# Changing a nanobody against UPF0225 protein Deima_1782

The target is the bacterial UPF0225 protein Deima_1782: MSTFSASTYPPFKPCPCGSGRSYSACCAPRHDGSRPAETAEALMRSRYSAYVLNIEPYIRASWHPDTCPEDLLLNDGTKWLSLKITGTEAGGPDDERGTVSFDAMYHLHGRKRRLRERSEFTRLNGAWVYVDGVIS

The starting nanobody, numbered sequentially along its chain: DVQLVESGGGLVQPGGSLRLSCAASESISKGYILAWYRQGPGEQRELVAVIDSDGDPTYADSVKGRFTISRDNAKNMVYLLMSNLRPEDTAVYYCNRFPNGPWGQGTQVTVSS

Co-folded model of the target and the binder:
């Protein structure tokens, strides 16, 4: 059983990923392993929520081992404010690959900024994992 | 991912200046948000400065007014000009693609009399 849950985040609060569902109904099952992400978009949302909630083990476990950085820095002063999925290509329940494009707003040292990325995903042993991103 | 290689570190006296360079393996003229980080002895790595694709910088409070980040897209270079250096600026300095690019070996800056 996976133990990647964020114990301090209330399960009834809106999910950080901005889906409009509660955390318990959206990304929490991905984080605790009870219902792994079924699509590339669901994985993207769960990874974003993990960045917001500082769940490093989940970020690593959901990253392709060939591309995962040796050292992740999650406590660098960045506050993630919002996520907007702007597009997907493939990445459905029956696909082996997919991409997810998104805008993420963040606050850093008194400045509000935007990250735009098209993230690539693939299956590894049946599970969706993040591979790499292209800044747009 | 883009490869970034740091250079320009060294030993400098308090109040001195030093310019760090970061060479990119591919064009940075479009899209990349680039940053300098540092890690002092026994400390956690921290963000020092970020420069977006438009050249708009953001600085940590501890270095604001003393450090300047810049980019030269034609040369695929990112720079950190450090002025009025203090002993607490002693660290290994890293250049990286914000927020989670791969880490290089960094360049050592030592501020000591």
């Amino acid at each position: 059983m996976s133990t990647f849950s964020a114990s301090t985040y209330p399960p009834f609060k809106p999910c950080p990923c901005g889906s409009g569902r509660s955390y318990s109904a959206c990304c929490a099952p991905r984080h605790d392993g009870s219902r792994p992400a079924e699509t590339a978009e669901a994985l993207m949302r769960s990874r974003y929520s993990a960045y917001v909630l500082n769940i490093e083990p989940y970020i690593r476990a959901s990253w392709h081992p060939d591309t995962c950085p040796e050292d992740l820095l999650l406590n660098d002063g960045t506050k993630w404010l919002s996520l907007k999925i702007t597009g997907t290509e493939a990445g459905g329940p029956d696909d082996e690959r997919g991409t997810v494009s998104f805008d993420a707003m963040y606050h850093l040292h008194g400045r509000k900024r935007r990250l735009r990325e098209r993230s690539e995903f693939t299956r590894l042993n049946g599970a969706w994992v993040y591979v790499d991103g292209v800044i747009s | 991912d883009v490869q970034l290689v740091e250079s320009g570190g060294g030993l400098v006296q308090p109040g001195g200046s030093l310019r760090l360079s970061c060479a990119a393996s591919e064009s940075i003229s479009k899209g990349y948000i680039l940053a300098w980080y540092r890690q002092g002895p026994g400390e956690q790595r921290e963000l020092v400065a970020v420069i977006d694709s438009d050249g708009d910088p953001t600085y940590a409070d501890s270095v604001k007014g003393r450090f300047t980040i810049s980019r030269d897209n034609a040369k695929n270079m990112v720079y950190l000009l450090m002025s009025n250096l203090r002993p607490e600026d002693t660290a290994v300095y890293y250049c990286n693609r914000f927020p989670n690019g791969p880490w290089g070996q960094g360049t050592q800056v030592t501020v000591s009399s």

All structures and binding effects here are model predictions, with nothing measured in the laboratory.

## Y32M and V50Y

Together, Y32M in CDR1 and V50Y in CDR2 are predicted to be strongly deleterious. In the starting design, our first baseline, binder Tyr32 rests against target Ile135 and binder Val50 against target Leu108. The mutant cannot be placed reliably on the target. Tyrosine may crowd a space that fits valine, but either change could be responsible.

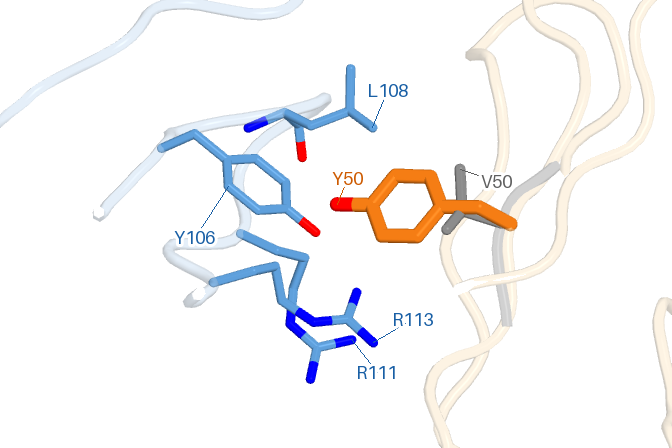
V50Y laid onto the earlier pose near Tyr106, Leu108, Arg111 and Arg113, with the old side chain gray, the new one orange and target residues blue. Dashes in these pictures mark polar contacts in a single prediction; the text counts only contacts that most of the models share.

## D52S and T58D

Predicted affinity falls sharply with the CDR2 changes D52S and T58D. Both original residues engage target Arg113, Asp52 through a salt bridge and Thr58 through a hydrogen bond. No dependable pose emerges, so moving the negative charge from position 52 to 58 apparently fails to preserve this arrangement.

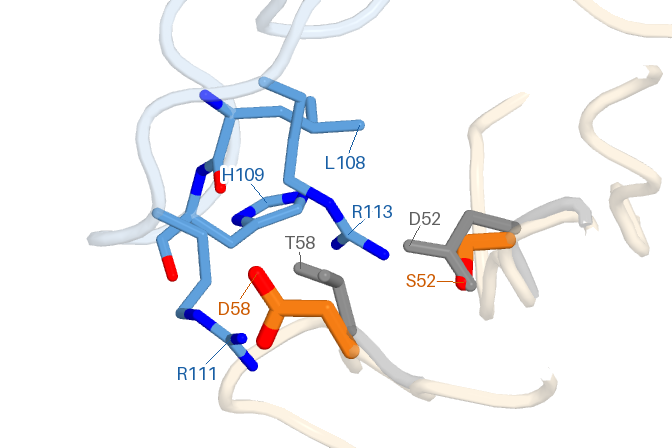
T58D and D52S laid onto the earlier pose beside target Leu108, His109, Arg111 and Arg113.

## T58S and P102N

Pairing T58S in CDR2 with P102N in CDR3 is predicted to boost binding greatly. Ser58 gives up threonine's packing against target Arg111, keeps the hydrogen bond to Arg113 and adds packing and hydrogen bonds with His109. Shedding a methyl group may let the loop settle closer.

Asn102 grazes target Cys68, Pro69 and Glu70, where proline made no lasting contact, and binder Arg97 gains a salt bridge to target Asp132. The credit cannot be divided, and both changes enter the baseline.

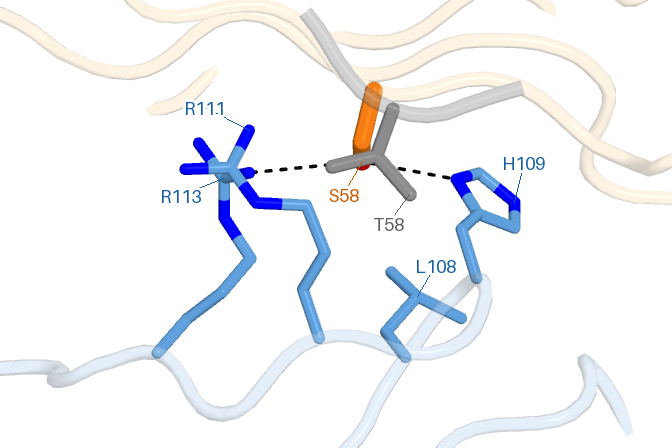
T58S with target Leu108, His109, Arg111 and Arg113.

## G31F and N102P

The mutant carrying G31F in CDR1 and the reversal N102P is less likely to bind, by the model. Gly31 brushes target Ile135, whereas phenylalanine brushes Arg116, and Pro102 loses asparagine's light contacts. Binder Arg45 and Trp103 also leave target Leu73. Proline may hold the end of CDR3 less favorably, though its effect is not isolated.

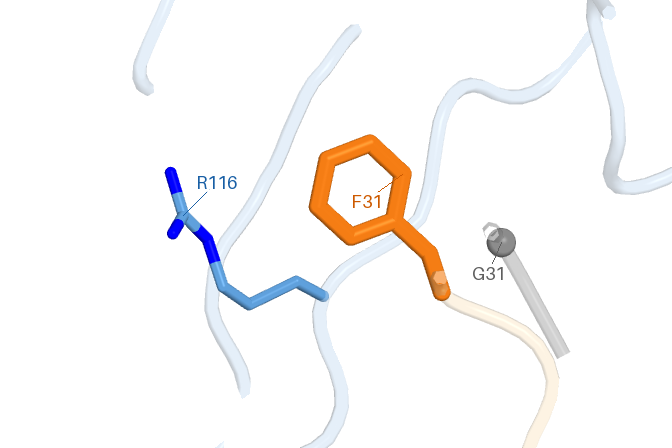
G31F near target Arg116, with the old binder laid onto the new pose.

## F98N and G101M

F98N and G101M, both in CDR3, are predicted to diminish binding severely. Binder Phe98 lies against target Thr78, Trp80, Tyr106 and Leu108, a largely hydrophobic patch that the smaller, polar asparagine only skims. Met101, like the glycine before it, hardly reaches target Pro69. Losing the ring is the likelier cause.

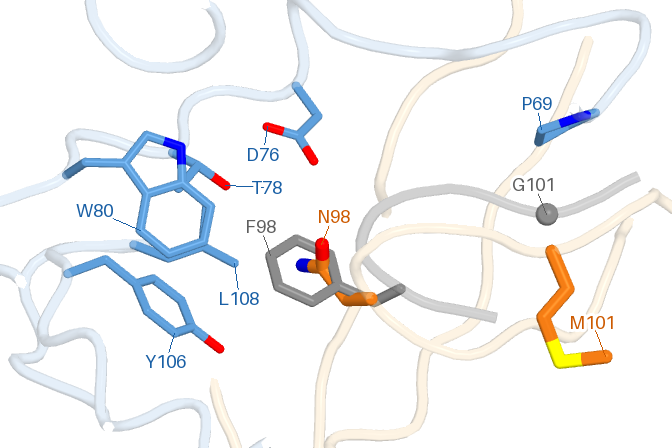
F98N and G101M among target Pro69, Asp76, Thr78, Trp80, Tyr106 and Leu108.

## P57L

P57L in CDR2 is predicted to be neutral. Proline and leucine both hydrogen-bond to target Arg111 through the backbone, which may explain why the side chain matters little. Binder Asp56 gains a salt bridge to target Arg113 without a net benefit, and the baseline keeps proline.

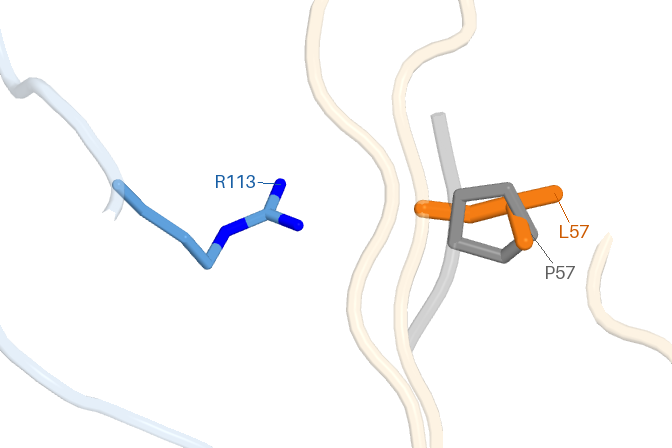
P57L near target Arg113.

## Y59V and R97W

With Y59V in CDR2 and R97W in CDR3, predicted affinity falls. Val59 preserves tyrosine's backbone hydrogen bond to target His109. Uncharged Trp97, however, forfeits arginine's salt bridge to target Asp132 and finds no stable partner, which plausibly accounts for the decline.

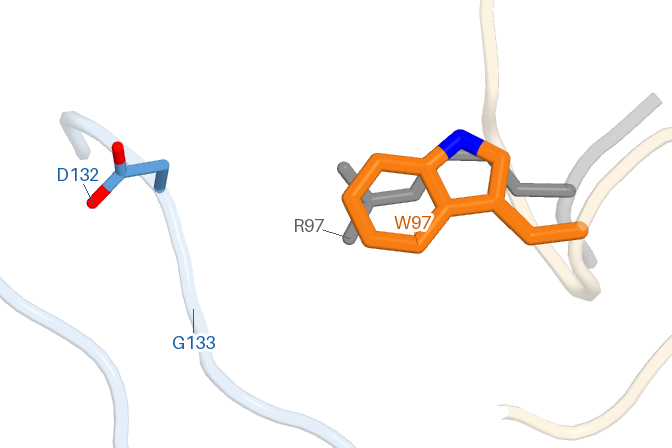
R97W beside target Asp132 and Gly133.

## G31L

Predicted affinity holds steady with G31L in CDR1. Leucine, like glycine, makes only glancing contact with target Ile135, so the added hydrophobic bulk seems to find nothing to fill. Gly31 stays in the baseline.

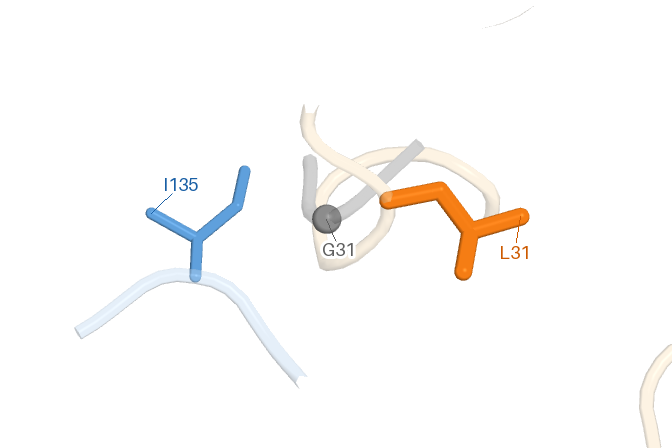
G31L next to target Ile135.

## F98T

On its own, F98T in CDR3 is predicted to be highly deleterious. Phenylalanine's packing on target Thr78, Trp80, Tyr106 and Leu108 gives way to a complex the model cannot settle. This single change shows that position 98 matters, probably because a short polar side chain cannot cover that patch.

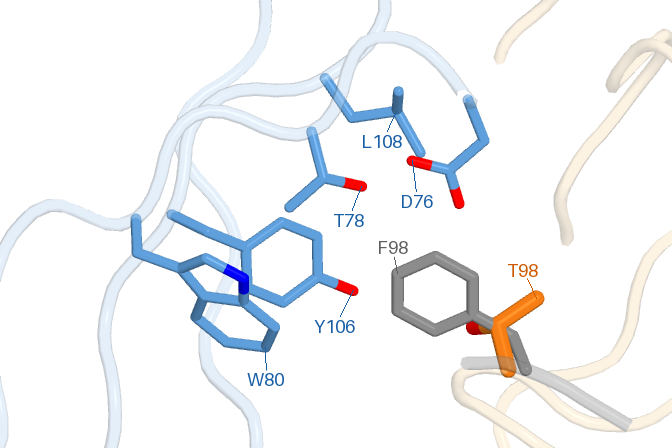
F98T with target Asp76, Thr78, Trp80, Tyr106 and Leu108.

## I33Y and N100V

Combining I33Y in CDR1 with N100V in CDR3 leaves the nanobody far less likely to bind, by the model. In the baseline, Ile33 contacts target Ile135, while Asn100 touches target Leu72 and hydrogen-bonds to the Leu73 backbone. Valine's side chain cannot donate a hydrogen bond and tyrosine may be too large, but without a credible pose neither explanation is secure.

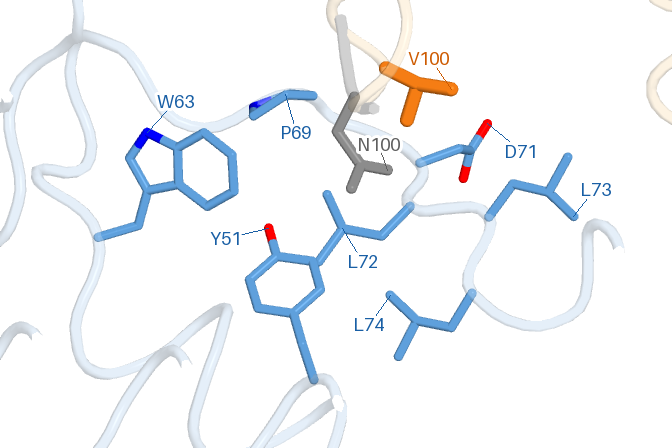
N100V laid onto the earlier pose near target Trp63, Asp71, Leu72 and Leu73.

## S58D and N100V

Predicted affinity drops steeply for S58D with N100V. These changes replace binder Ser58, which hydrogen-bonds to target His109 and Arg113, and binder Asn100, which bonds to the target's Leu73 backbone. The mutant's position is uncertain, perhaps because two separate polar anchors are disturbed at once.

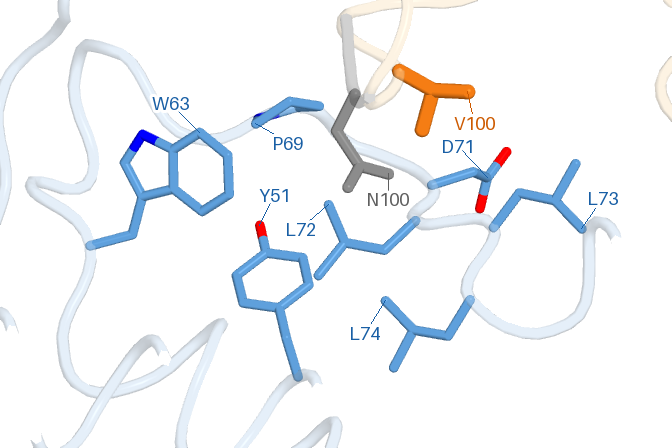
N100V laid onto the earlier pose, with target Pro69, Leu72, Leu73 and Leu74.

## S58D

S58D alone is predicted to diminish binding. Aspartate lies against target Arg113 without forming a salt bridge. Serine's hydrogen bonds disappear, as does binder Tyr59's backbone bond to target His109. A small hydroxyl seems to suit this spot better than a charge, even beside arginine. The loss is milder than in the previous mutant, suggesting that Val100 does harm of its own.

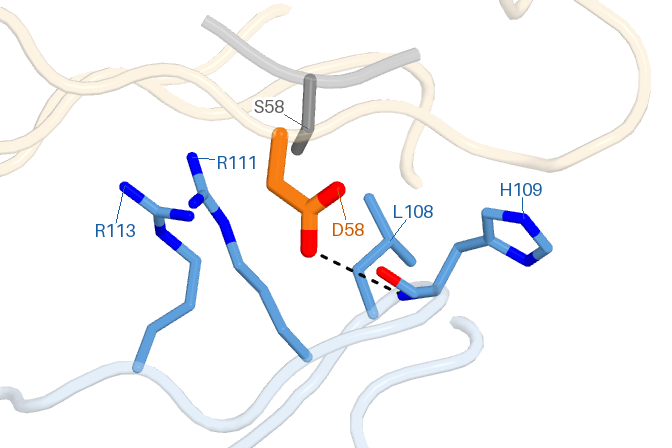
S58D among target Leu108, His109, Arg111 and Arg113.

## G31E and F98Y

The pair G31E and F98Y is predicted to be deleterious. Binder Glu31 trades glycine's faint contact with target Ile135 for packing on Val134. Binder Tyr98 still covers target Tyr106 and Leu108 and hydrogen-bonds to Thr78, but no longer packs against Trp80. The new bond may not repay the lost hydrophobic contact.

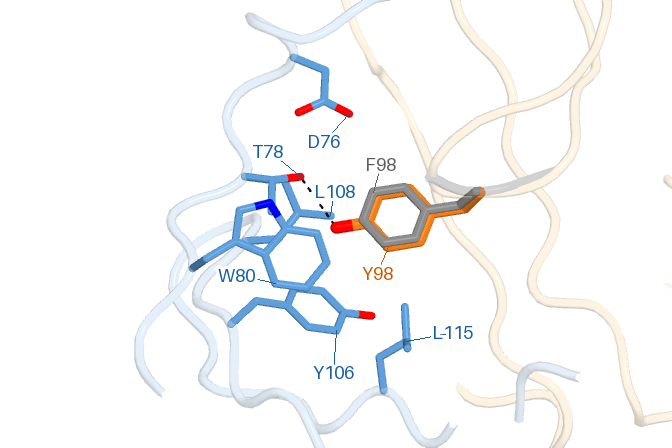
F98Y with target Thr78, Trp80, Tyr106, Leu108 and Leu115.

## D56E and F98Y

D56E in CDR2 together with F98Y lowers predicted affinity. Glu56 keeps the backbone hydrogen bond to target Arg113 but loses aspartate's salt bridge to Arg111, so equal charge does not guarantee equal geometry. Tyr98 again bonds to target Thr78 and leaves Trp80. Two setbacks cast suspicion on tyrosine, although neither tests it alone.

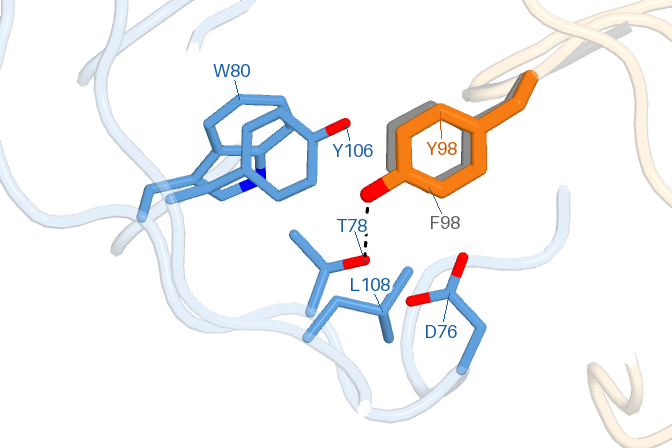
F98Y near target Asp76, Thr78, Trp80, Tyr106 and Leu108.

## S53T and N100Q

S53T in CDR2 plus N100Q in CDR3 is predicted to be beneficial. Thr53 just reaches target Ser136, where serine had no steady partner. Gln100 retains asparagine's contact with target Leu72 and its bond to the Leu73 backbone, and adds packing on target Tyr51 and Trp63. Its extra methylene probably extends the reach while preserving the amide. Both changes join the baseline.

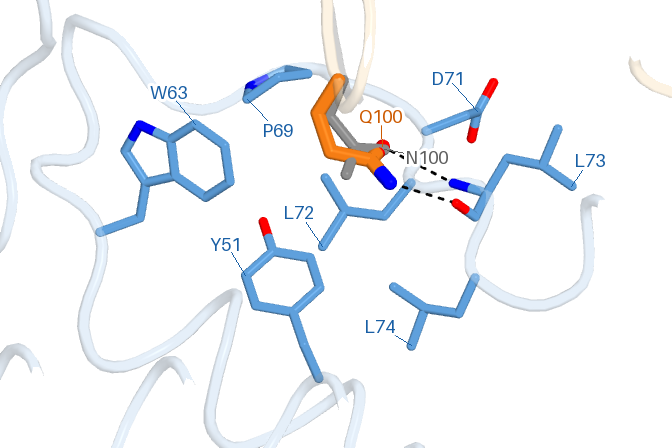
N100Q among target Tyr51, Trp63, Leu72 and Leu73.

## Y59H and R97S

By the model, the mutant with Y59H and R97S is much less likely to bind. His59 maintains the backbone hydrogen bond to target His109, but Ser97 loses the salt bridge to target Asp132. Both replacements of Arg97 thus break that bridge and fare poorly, pointing to its charge, though each accompanies a change at position 59.

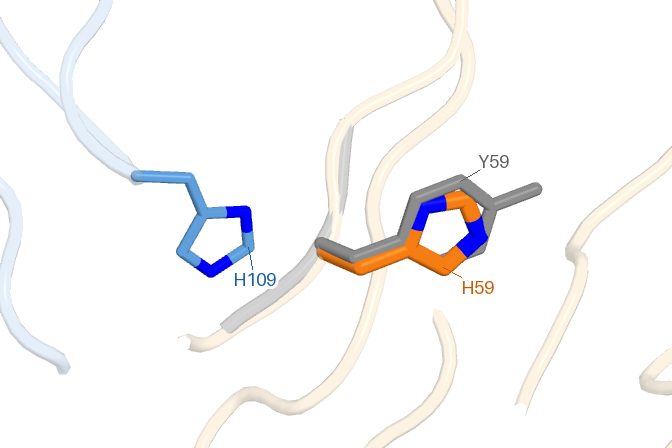
Y59H beside target His109.

## V50P

Predicted affinity rises with V50P in CDR2. Valine now only grazes target Leu108 and His109, whereas proline packs against His109, as binder Leu47 also comes to do. Farther off, binder Gly31 gains a backbone hydrogen bond with target Ile135, and binder Arg45 forms a salt bridge to target Asp71. Despite a few lost contacts, the compact ring seems to improve the overall seating, and Pro50 enters the baseline.

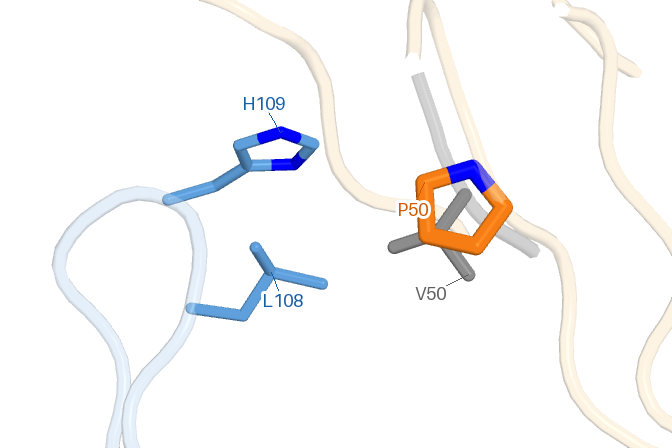
V50P with target Leu108 and His109.

## Q100N

Reverting CDR3 with Q100N is predicted to diminish binding. In this baseline, Gln100 packs on target Pro69 and Leu72 and hydrogen-bonds to the backbones of Asp71 and Leu73. Asparagine keeps only the Leu72 and Leu73 contacts. This isolated change supports the value of the longer amide, and glutamine stays.

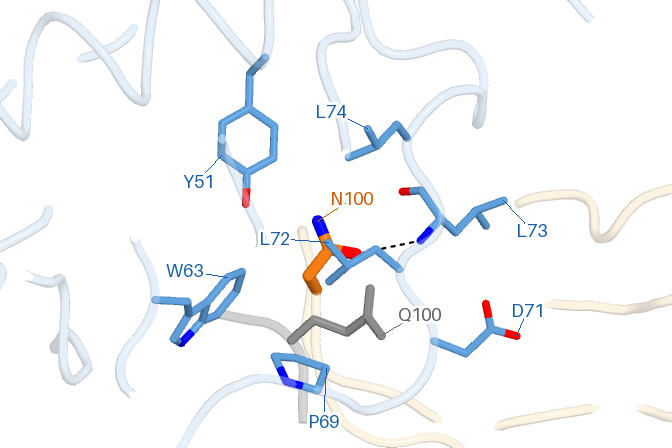
Q100N near target Pro69, Asp71, Leu72 and Leu73.

## The resulting design

The best design carries V50P, S53T, T58S, N100Q and P102N. It has a confidently modelled interface and is predicted to bind far better than the starting nanobody.

Its sequence is: DVQLVESGGGLVQPGGSLRLSCAASESISKGYILAWYRQGPGEQRELVAPIDTDGDPSYADSVKGRFTISRDNAKNMVYLLMSNLRPEDTAVYYCNRFPQGNWGQGTQVTVSS

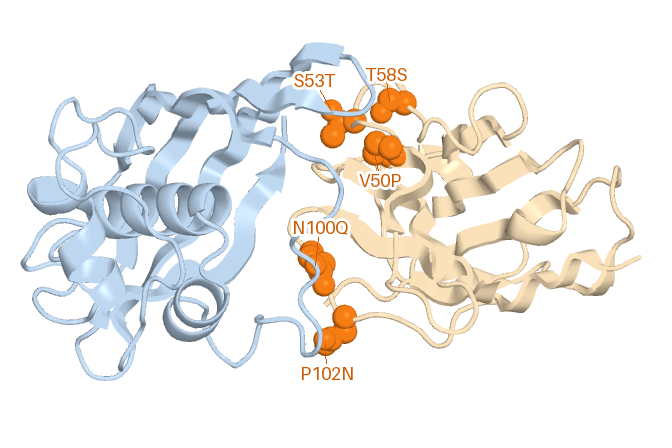
The whole final complex, with the target pale blue, the binder pale orange and side chains that differ from the start as orange spheres.

## What this target wants from a binder

Around target His109, Arg111 and Arg113, the predictions favor compact CDR2 residues: proline at 50, serine at 58, and aspartates at 52 and 56 to pair with the arginines. Binder positions 57 and 59 bond through their backbones, and 57 tolerates leucine.

In CDR3, they favor Arg97 opposite target Asp132 and a large, nonpolar ring at 98. Phe98 finishes against target Leu115 and Ile135, the latter also contacted by binder Ile33, Thr53 and Pro99. The target loop from Pro69 to Leu73 offers backbone hydrogen bonds, taken up by binder Gln100, Asn102 and Trp103, while framework Tyr37 packs on its Leu73 and Arg45 pairs with its Asp71.

The clearest things to avoid, by the model, are threonine at 98, aspartate at 58 and shortening Gln100 to asparagine. Paired changes also argue, less firmly, against removing the charge at 52 or 97, tyrosine at 33, 50 or 98, asparagine at 98, glutamate at 56 and valine at 100. Extra bulk at 31 brings no predicted gain.